The target was a peptidase inhibitor family I36 protein from Streptomyces, possibly a single domain of it, and the binder was a nanobody of 118 residues. Each chain is numbered sequentially, without an antibody numbering scheme.

Target sequence: MGHTGRCASSHICLYYGSGESGAKFTRAYDDNSAKITLAIPDLAGYTFDSSGSGAGQAVKNNAASAEIYGSHCSMWVYYNSNYGGNIDYFGDSSYGQLWYTYNQNASLKAGCP

Starting nanobody: EVQLQESGGGLVQAGGSLRLSCAASGSTLSNYGVGWYRQAPGKQREVVAVIFPDGDTRYVDSVKGRFTISRDNAKNTVYLQMNSLKPEDTAVYYCNVYSVTDVDLVEWGKGTLVTVSS

Structure prediction before any mutation:
């Protein structure tokens, strides 16, 4: 059965738990620009800052699922810092498990190119 | 640019099977990640299965063992074989392609409806 998300419009979310569960990390991107407007070359130094399992823990290499909420917008989650390695892709208001980057999520980009 | 056409949706009884196809034109799929997503009424679009450029595949837990994504590079087509279908699999299924190297290269299909009756 489908999931209704916990991510605000024009935001991305990384979740500590599988199934978009637990504490989240969220950032806005600019859905009015036809290009990448959110770029985090290293998730080091960020924490899951909502309530729930994993709250206060580091985001880097510690997320299990992800979500983007925005039509025609995309997020790429990377295995390595500086946008390297394998990726998990999310777009067009979608959500799912981090597969290649499960607990290896190190950088990300998002926007509406 | 890449153009996508899904086919293979329809009405099927629980326990049945369907094979969805996503045919691409304008560029080869071998350089892209290709995913199947589904959207049930009133829900967000869920990532169901992905086949990566290296041929690796991944599935959401609810379809593991039942669904198989595959790629036929000669036909420039990606398939989703859906077995042991359940009513909760009812949704519009979309294929999506994205470049692993060029963030400007993303394309979605128009969707194909799968209805699973009990």
């Amino acid at each position: 059965m489908g999931h209704t998300g916990r991510c605000a419009s024009s935001h991305i979310c990384l979740y500590y738990g599988s199934g978009e569960s637990g504490a989240k990390f969220t950032r806005a991107y600019d859905d009015n620009s036809a290009k990448i407007t959110l770029a985090i070359p290293d998730l080091a130094g960020y924490t899951f800052d909502s309530s729930g399992s994993g709250a206060g823990q580091a985001v880097k290499n510690n997320a299990a699922s992800a979500e983007i909420y925005g039509s025609h917008c995309s997020m790429w989650v990377y295995y390595n810092s500086n946008y390297g390695g394998n990726i998990d892709y999310f777009g067009d208001s979608s959500y799912g498990q981090l597969w290649y980057t499960y607990n290896q999520n190190a950088s990300l980009k998002a926007g509406c190119p | 640019e890449v153009q996508l056409q899904e086919s293979g949706g329809g009405l099927v009884q629980a326990g049945g099977s369907l094979r969805l196809s996503c045919a691409a034109s304008g560029s080869t799929l071998s350089n892209y990640g290709v995913g199947w997503y589904r959207q049930a009424p009133g829900k967000q679009r869920e990532v169901v299965a992905v086949i990566f450029p290296d041929g690796d595949t991944r599935y959401v837990d609810s379809v593991k063992g039942r669904f198989t994504i595959s790629r036929d590079n000669a036909k420039n087509t990606v398939y989703l074989q859906m077995n042991s279908l359940k009513p909760e699999d009812t949704a519009v299924y979309y294929c999506n392609v994205y470049s692993v190297t060029d963030v400007d290269l993303v394309e979605w299909g128009k969707g194909t409806l799968v209805t699973v009756s009990s």

The site spanned strands bearing the target's Trp76, Ile87, Tyr89 and Tyr95, and a loop bearing its Trp99 and Tyr100. The nanobody met it with its framework and two of its complementarity-determining regions, CDR2 and CDR3. All structures and shifts in binding were computed, and none was checked by measurement. Each candidate was made from the best design so far, called the parent sequence.

The first candidate changed Asp56 to Tyr and Tyr98 to Met, and showed a predicted loss of affinity relative to the parent sequence. In CDR2, Asp56 had hydrogen-bonded to the target's Tyr100, while in CDR3, Tyr98 had rested on the target's Ile87 and Tyr89. The variant had no reliable modeled position on the target, and either change could have been responsible.

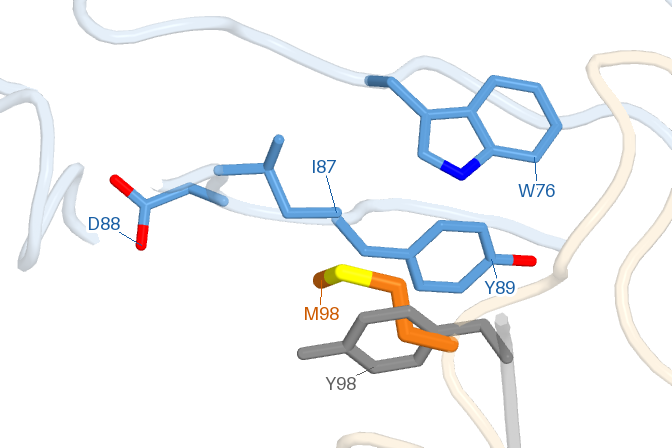
Tyr98 to Met, overlaid on the parent's pose near the target's Ile87 and Tyr89, with the old side chain gray, the new one orange and target residues blue. Dashes in these pictures mark polar contacts in a single prediction; the text counts only contacts that most of the models share.

When Ser99 was changed to Trp, predicted binding diminished. This small CDR3 residue had only grazed the target's Trp76 and Ile87. A bulky indole may have been hard to accommodate there, although the complex was too uncertain to show a clash.

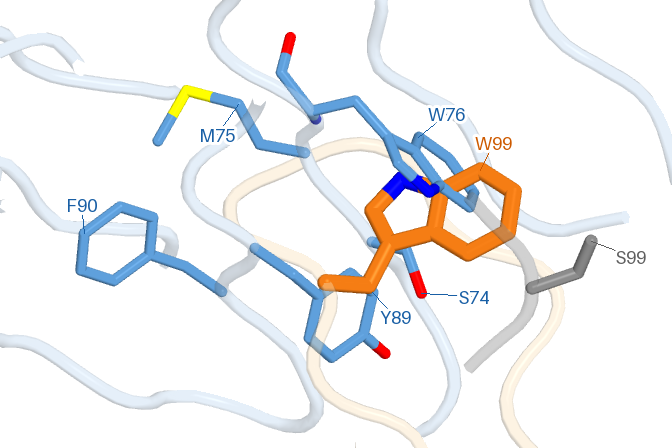
Ser99 to Trp, overlaid on the parent's pose near the target's Trp76 and Tyr89.

Tyr98 to Gly with Val103 to Ala was compared next, and the predicted advantage went to the parent sequence. Both changes trimmed CDR3 side chains that had covered hydrophobic target surface, Tyr98 at Ile87 and Tyr89, and Val103 at Ile36 and Trp76. No dependable pose emerged, plausibly because too little remained to pack there.

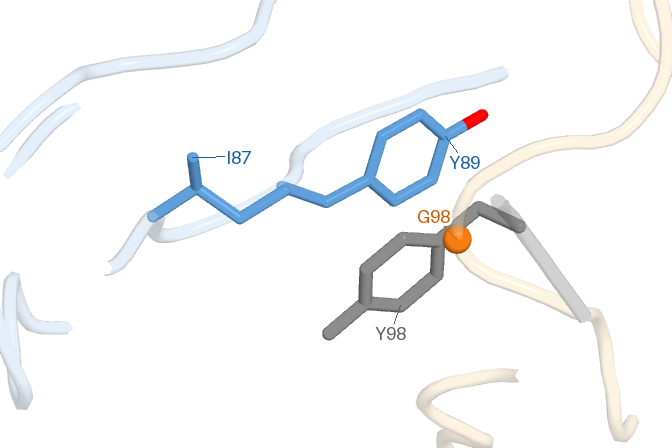
Tyr98 to Gly, overlaid on the parent's pose beside the target's Ile87 and Tyr89.

Modeling suggested that Asp56 to His, on its own, loosened binding. The aspartate had both touched and hydrogen-bonded to the target's Tyr100, and a carboxylate is a good acceptor for a tyrosine hydroxyl. The larger, mostly neutral histidine may have been unable to reproduce that arrangement, though its placement was unresolved.

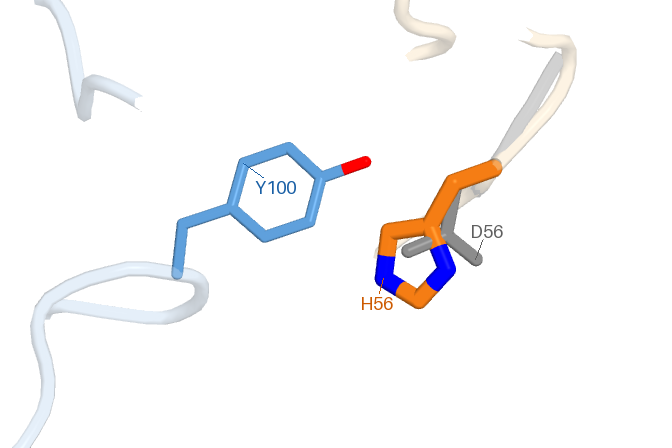
Asp56 to His, overlaid on the parent's pose beside the target's Tyr100.

With Tyr98 changed to Leu, binding was predicted to be weaker than for the parent sequence, and the pose was uncertain. Leucine is hydrophobic but lacks tyrosine's reach, flat ring and hydroxyl. This single change implied that hydrophobicity alone was not enough against the target's Ile87 and Tyr89.

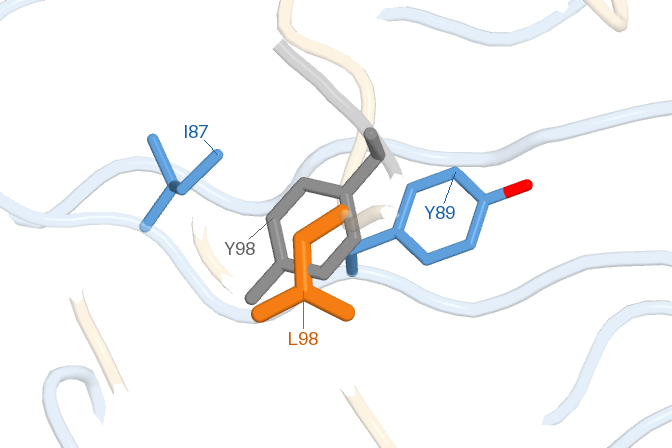
Tyr98 to Leu, overlaid on the parent's pose beside the target's Ile87 and Tyr89.

Next to the parent sequence, a candidate changing Tyr59 to Leu and Val103 to Asn was expected to bind worse. Tyr59, in CDR2, had only brushed the target's Trp99, whereas Val103 had packed against the target's Ile36 and Trp76. A polar amide may have suited that patch poorly, but there was no trustworthy structure, and the two effects could not be separated.

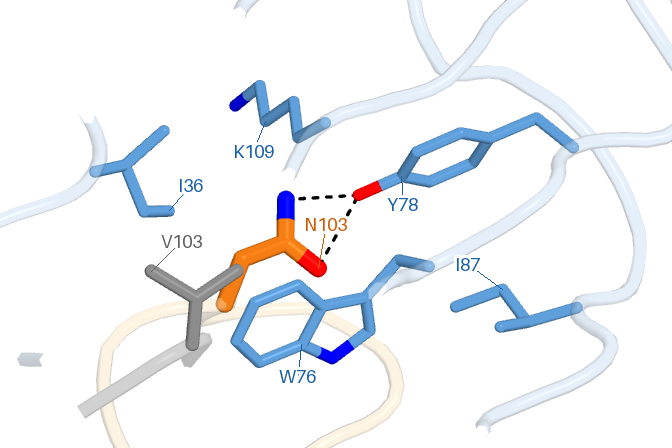
Val103 to Asn, with the target's Ile36, Trp76, Tyr78 and Lys109.

The candidate changing Asn96 to Gln showed a computed loss of affinity. Asn96, at the base of CDR3, had scarcely reached the target's Tyr89, and glutamine merely extends the same amide by a methylene. The variant could not be placed with confidence, and so faint an original contact did not explain the loss.

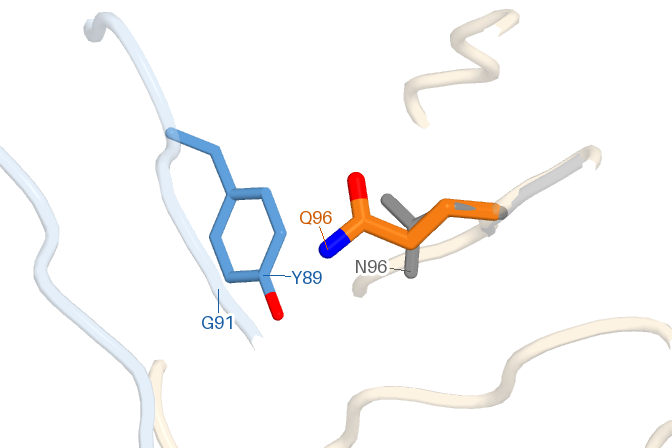
Asn96 to Gln, overlaid on the parent's pose near the target's Tyr89 and Gly91.

Changing Arg58 to Ile and Val106 to Trp diminished predicted binding. In CDR2, Arg58 had lain against the target's Trp99 and Tyr100, rings that suit a long, positively charged side chain. In CDR3, Val106 had fitted against the target's Trp76 and Tyr89. Lost reach and charge at one position, or added bulk at the other, might have accounted for the unsettled pose.

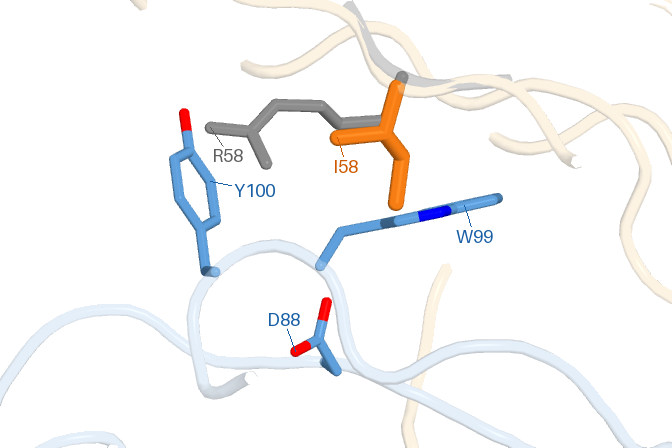
Arg58 to Ile, overlaid on the parent's pose near the target's Trp99 and Tyr100.

Tyr59 to Gln with Tyr98 to Lys left the predicted advantage with the parent sequence. The first change altered a marginal contact with the target's Trp99, and the second put a flexible, charged chain where a ring had met the target's Ile87 and Tyr89. No clear binding mode was found, and the loss was consistent with the earlier replacements of Tyr98.

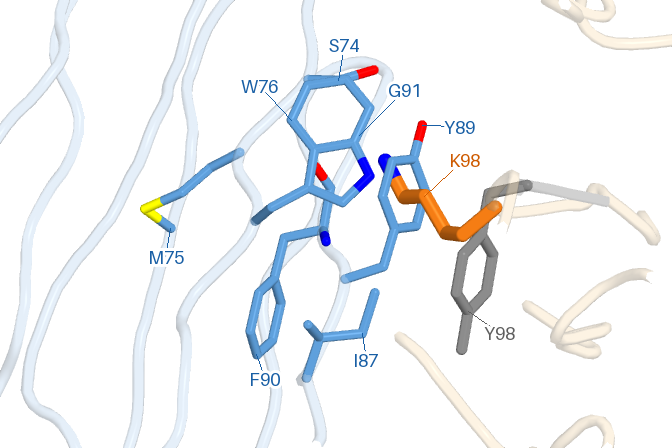
Tyr98 to Lys, overlaid on the parent's pose near the target's Trp76, Ile87 and Tyr89.

The modeled complex suggested that Arg58 to Lys with Val100 to Thr tightened binding greatly. Lys58 kept the positive charge and, like arginine, packed against the target's Trp99 and Tyr100. In CDR3, Thr100 exchanged a methyl for a hydroxyl and only skimmed the target's Ile87, on which valine had rested. These contacts did not explain so large a gain or assign it to either change. Both were carried into the new parent sequence.

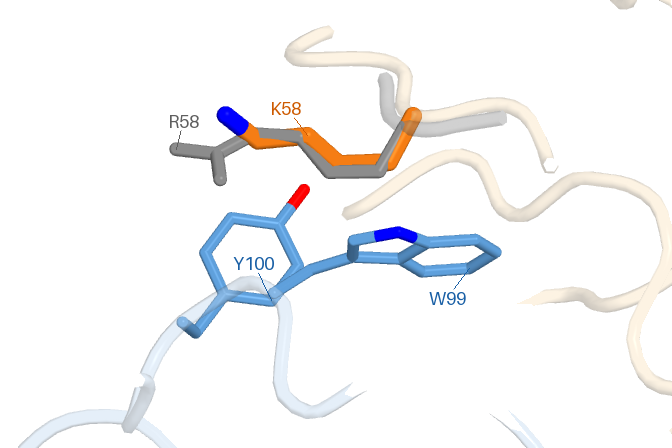
Arg58 to Lys, with the target's Trp99 and Tyr100.

With Tyr59 changed to Phe and Ser99 to Arg, predicted binding was much weaker than for the parent sequence. Both original residues had made only glancing contacts with the target, Tyr59 at Trp99 and Ser99 at Trp76 and Ile87. The variant's pose was unreliable. As with tryptophan earlier, position 99 may have lacked room for a large side chain, though the lost hydroxyl at position 59 could also have mattered.

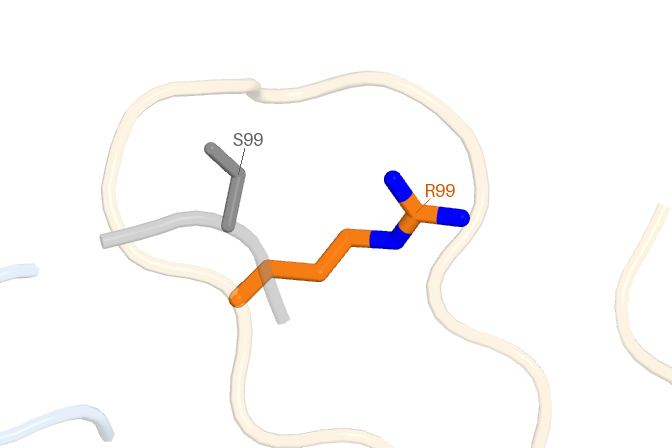
Ser99 to Arg, with no target residue near enough to be drawn.

A candidate changing Tyr59 to Trp and Val103 to Phe was predicted to bind far worse than the parent sequence. Trp59 stayed at the fringe of the target's Trp99. Val103 had by then packed only on the target's Trp76, while Phe103 also reached the target's Lys35, Ser74, Gly111, Cys112 and Pro113. The broader contact thus came with no overall benefit, and the contacts did not reveal which change was costly.

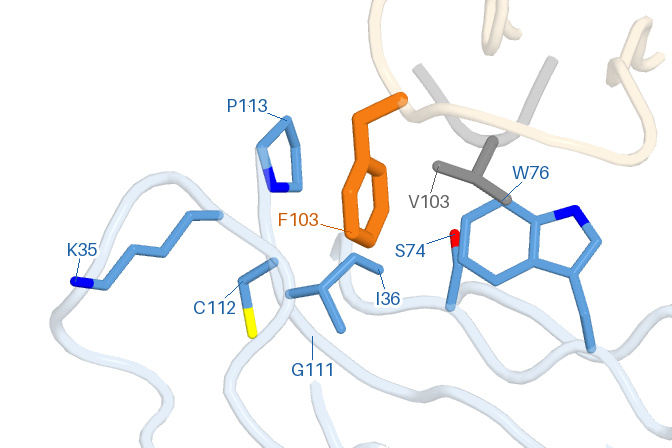
Val103 to Phe, with the target's Lys35, Ser74, Trp76 and Gly111 to Pro113.

The binder changing Tyr98 to Leu and Thr100 to Phe showed a large predicted loss of affinity and no well-defined pose. Leucine again removed the ring that lay on the target's Ile87 and Tyr89, a change that had been unfavorable alone. A new ring at position 100, where threonine had grazed the target's Ile87, evidently did not compensate.

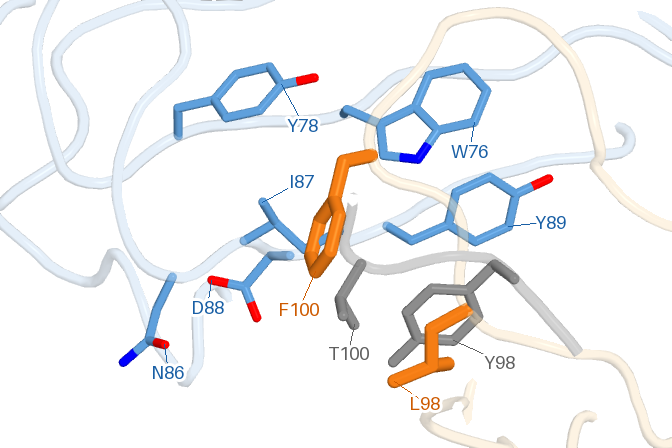
Tyr98 to Leu and Thr100 to Phe, overlaid on the parent's pose near the target's Tyr78, Ile87 and Tyr89.

When Thr100 was returned to Val and Val103 was changed to Asn, computed binding diminished sharply. Val100, like the threonine, hardly met the target's Ile87. Asn103 still lay against the target's Trp76 and added hydrogen bonds to the target's Tyr78 and Lys109. An amide must shed bound water to form such bonds, so they may not have repaid the loss of a nonpolar side chain, although this pair did not isolate that effect.

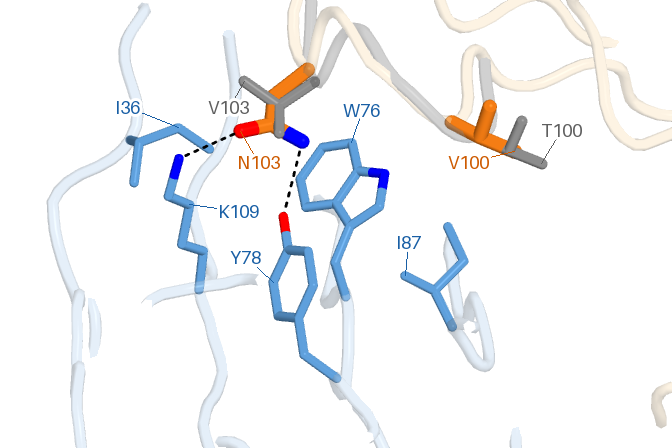
Thr100 to Val and Val103 to Asn, with the target's Trp76, Tyr78, Ile87 and Lys109.

For Tyr98 to His with Val106 to Asn, the predicted advantage lay heavily with the parent sequence. The original residues had shared the target's Tyr89, with Tyr98 also covering its Ile87 and Val106 its Trp76. A smaller, more polar ring and an amide probably matched this hydrophobic surface poorly, but no credible complex was available to show it.

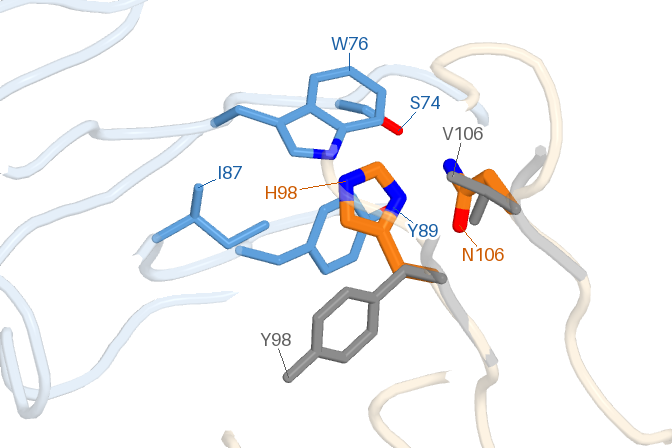
Tyr98 to His and Val106 to Asn, overlaid on the parent's pose near the target's Trp76, Ile87 and Tyr89.

Modeling indicated that Thr100 to Asp with Val103 to Thr loosened binding greatly. The first change introduced a charge where threonine had skirted the target's Ile87. The second kept valine's shape but added a hydroxyl where it had met the target's Trp76. The extra polarity may have been costly at either position, and the pose remained in doubt.

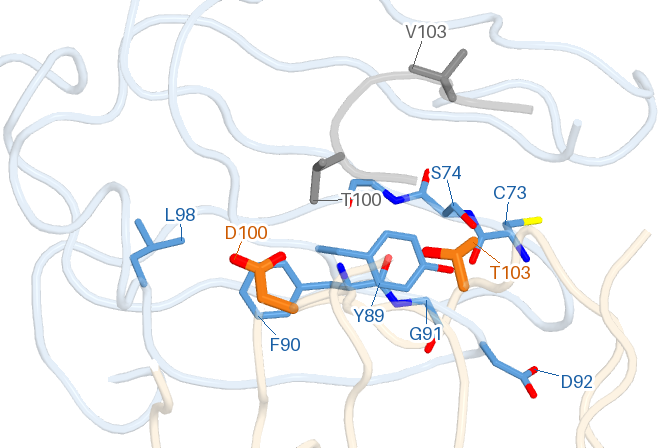
Thr100 to Asp and Val103 to Thr, overlaid on the parent's pose, with the target's Ser74, Tyr89 and Phe90 among the residues drawn.

With Phe52 changed to Gln and Asp54 to Asn, both in CDR2, predicted binding was stronger than for the parent sequence. Phe52 had packed on the target's Ile87 and Tyr100, and Gln52 retained only the Tyr100 contact. Position 54 made no lasting contact before or after, while the framework's Val47 gained packing on the target's Gly96. A slimmer side chain or the removal of a charge may have let the nanobody settle more closely. Both changes entered the parent sequence.

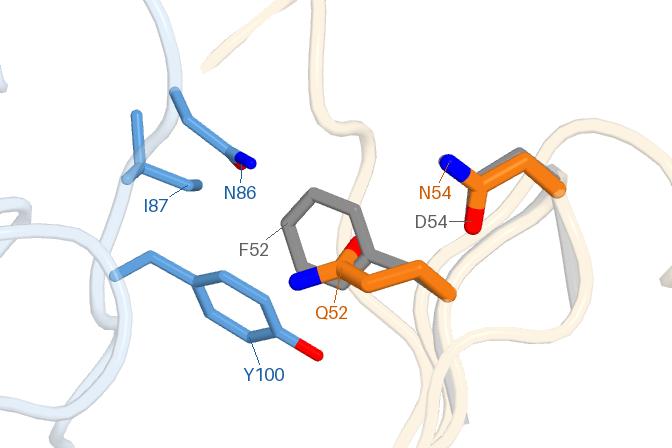
Phe52 to Gln and Asp54 to Asn, with the target's Asn86, Ile87 and Tyr100.

Next to this parent sequence, the candidate changing Gly33 to Asn was predicted to bind far better. This CDR1 glycine had made no persistent contact, and the asparagine only just reached the target's Ile87. Elsewhere, the binder's Thr100 gained a backbone hydrogen bond with the target's Tyr78, Gln44 packed on the target's His3, and Val103 on the target's Lys35, while Tyr37 lost its packing on the target's Ser94. The benefit therefore seemed indirect, perhaps because replacing a flexible glycine steadied the neighboring loops. Asn33 was carried forward.

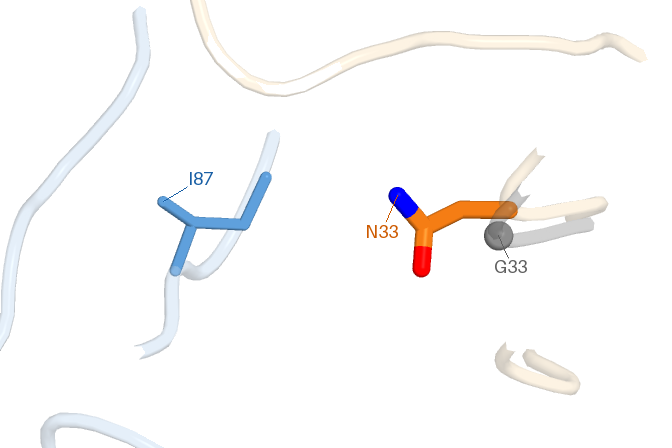
Gly33 to Asn, with the target's Ile87.

The candidate returning Asn54 to Asp and Thr100 to Val showed essentially no change in predicted affinity. Position 54 still had no stable contact. Val100 lost the backbone hydrogen bond with the target's Tyr78 and lightly touched its Trp76, Tyr78 and Ile87, while the binder's Tyr37 regained the target's Ser94. Unless the effects canceled, neither Asn54 nor Thr100 was essential here, which hinted that Gln52 and Lys58 had mattered more in their respective pairs. The parent sequence was retained.

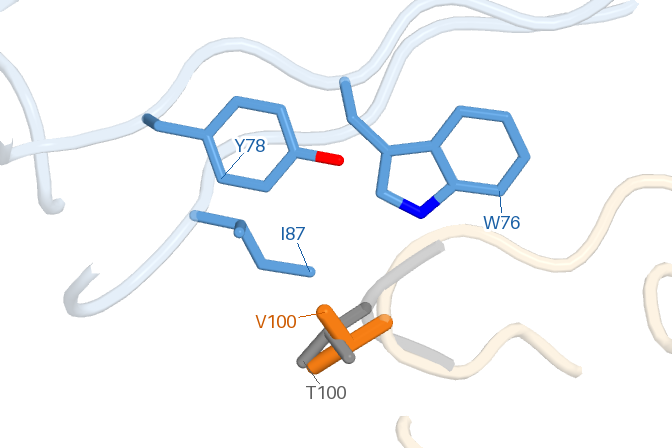
Thr100 to Val, with the target's Trp76, Tyr78 and Ile87.

The best design overall therefore combined Gly33 to Asn, Phe52 to Gln, Asp54 to Asn, Arg58 to Lys and Val100 to Thr. It was predicted to bind far better than the starting nanobody, with a confidently modeled interface.

Final nanobody: EVQLQESGGGLVQAGGSLRLSCAASGSTLSNYNVGWYRQAPGKQREVVAVIQPNGDTKYVDSVKGRFTISRDNAKNTVYLQMNSLKPEDTAVYYCNVYSTTDVDLVEWGKGTLVTVSS

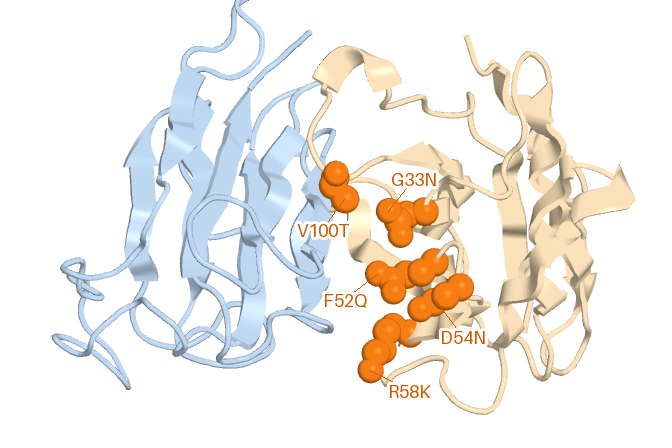
The final complex, with the target pale blue, the binder pale orange and side chains that differ from the start shown as orange spheres.

Against this target, the predictions favored a binder anchored by framework residues, none of which was varied. Its Arg45 and Val47 made backbone hydrogen bonds with the target's Ser93 to Tyr95 segment, Arg45 formed a salt bridge with the target's Asp92, and Gln44 hydrogen-bonded to the target's His3 and Glu67. Around the target's Trp99 and Tyr100, the preferred CDR2 had a long cation, Lys58, a hydrogen-bond acceptor, Asp56, and an amide, Gln52, which in the final model also bonded to the target's Asn86. In CDR1, asparagine was preferred to glycine at position 33.

In CDR3, the predictions favored Tyr98 over the target's Ile87 and Tyr89, compact nonpolar valines at 103 and 106 against the target's Trp76, and small uncharged residues at 99 and 100, with Asp104 pairing with the target's Lys35. They argued against replacing Asp56, Asn96 or Tyr98 and against bulk at position 99. They also disfavored replacing Tyr59 or making positions 103 and 106 polar or bulky, although those changes were tested only in pairs. Extra contacts alone were no assurance of stronger predicted binding.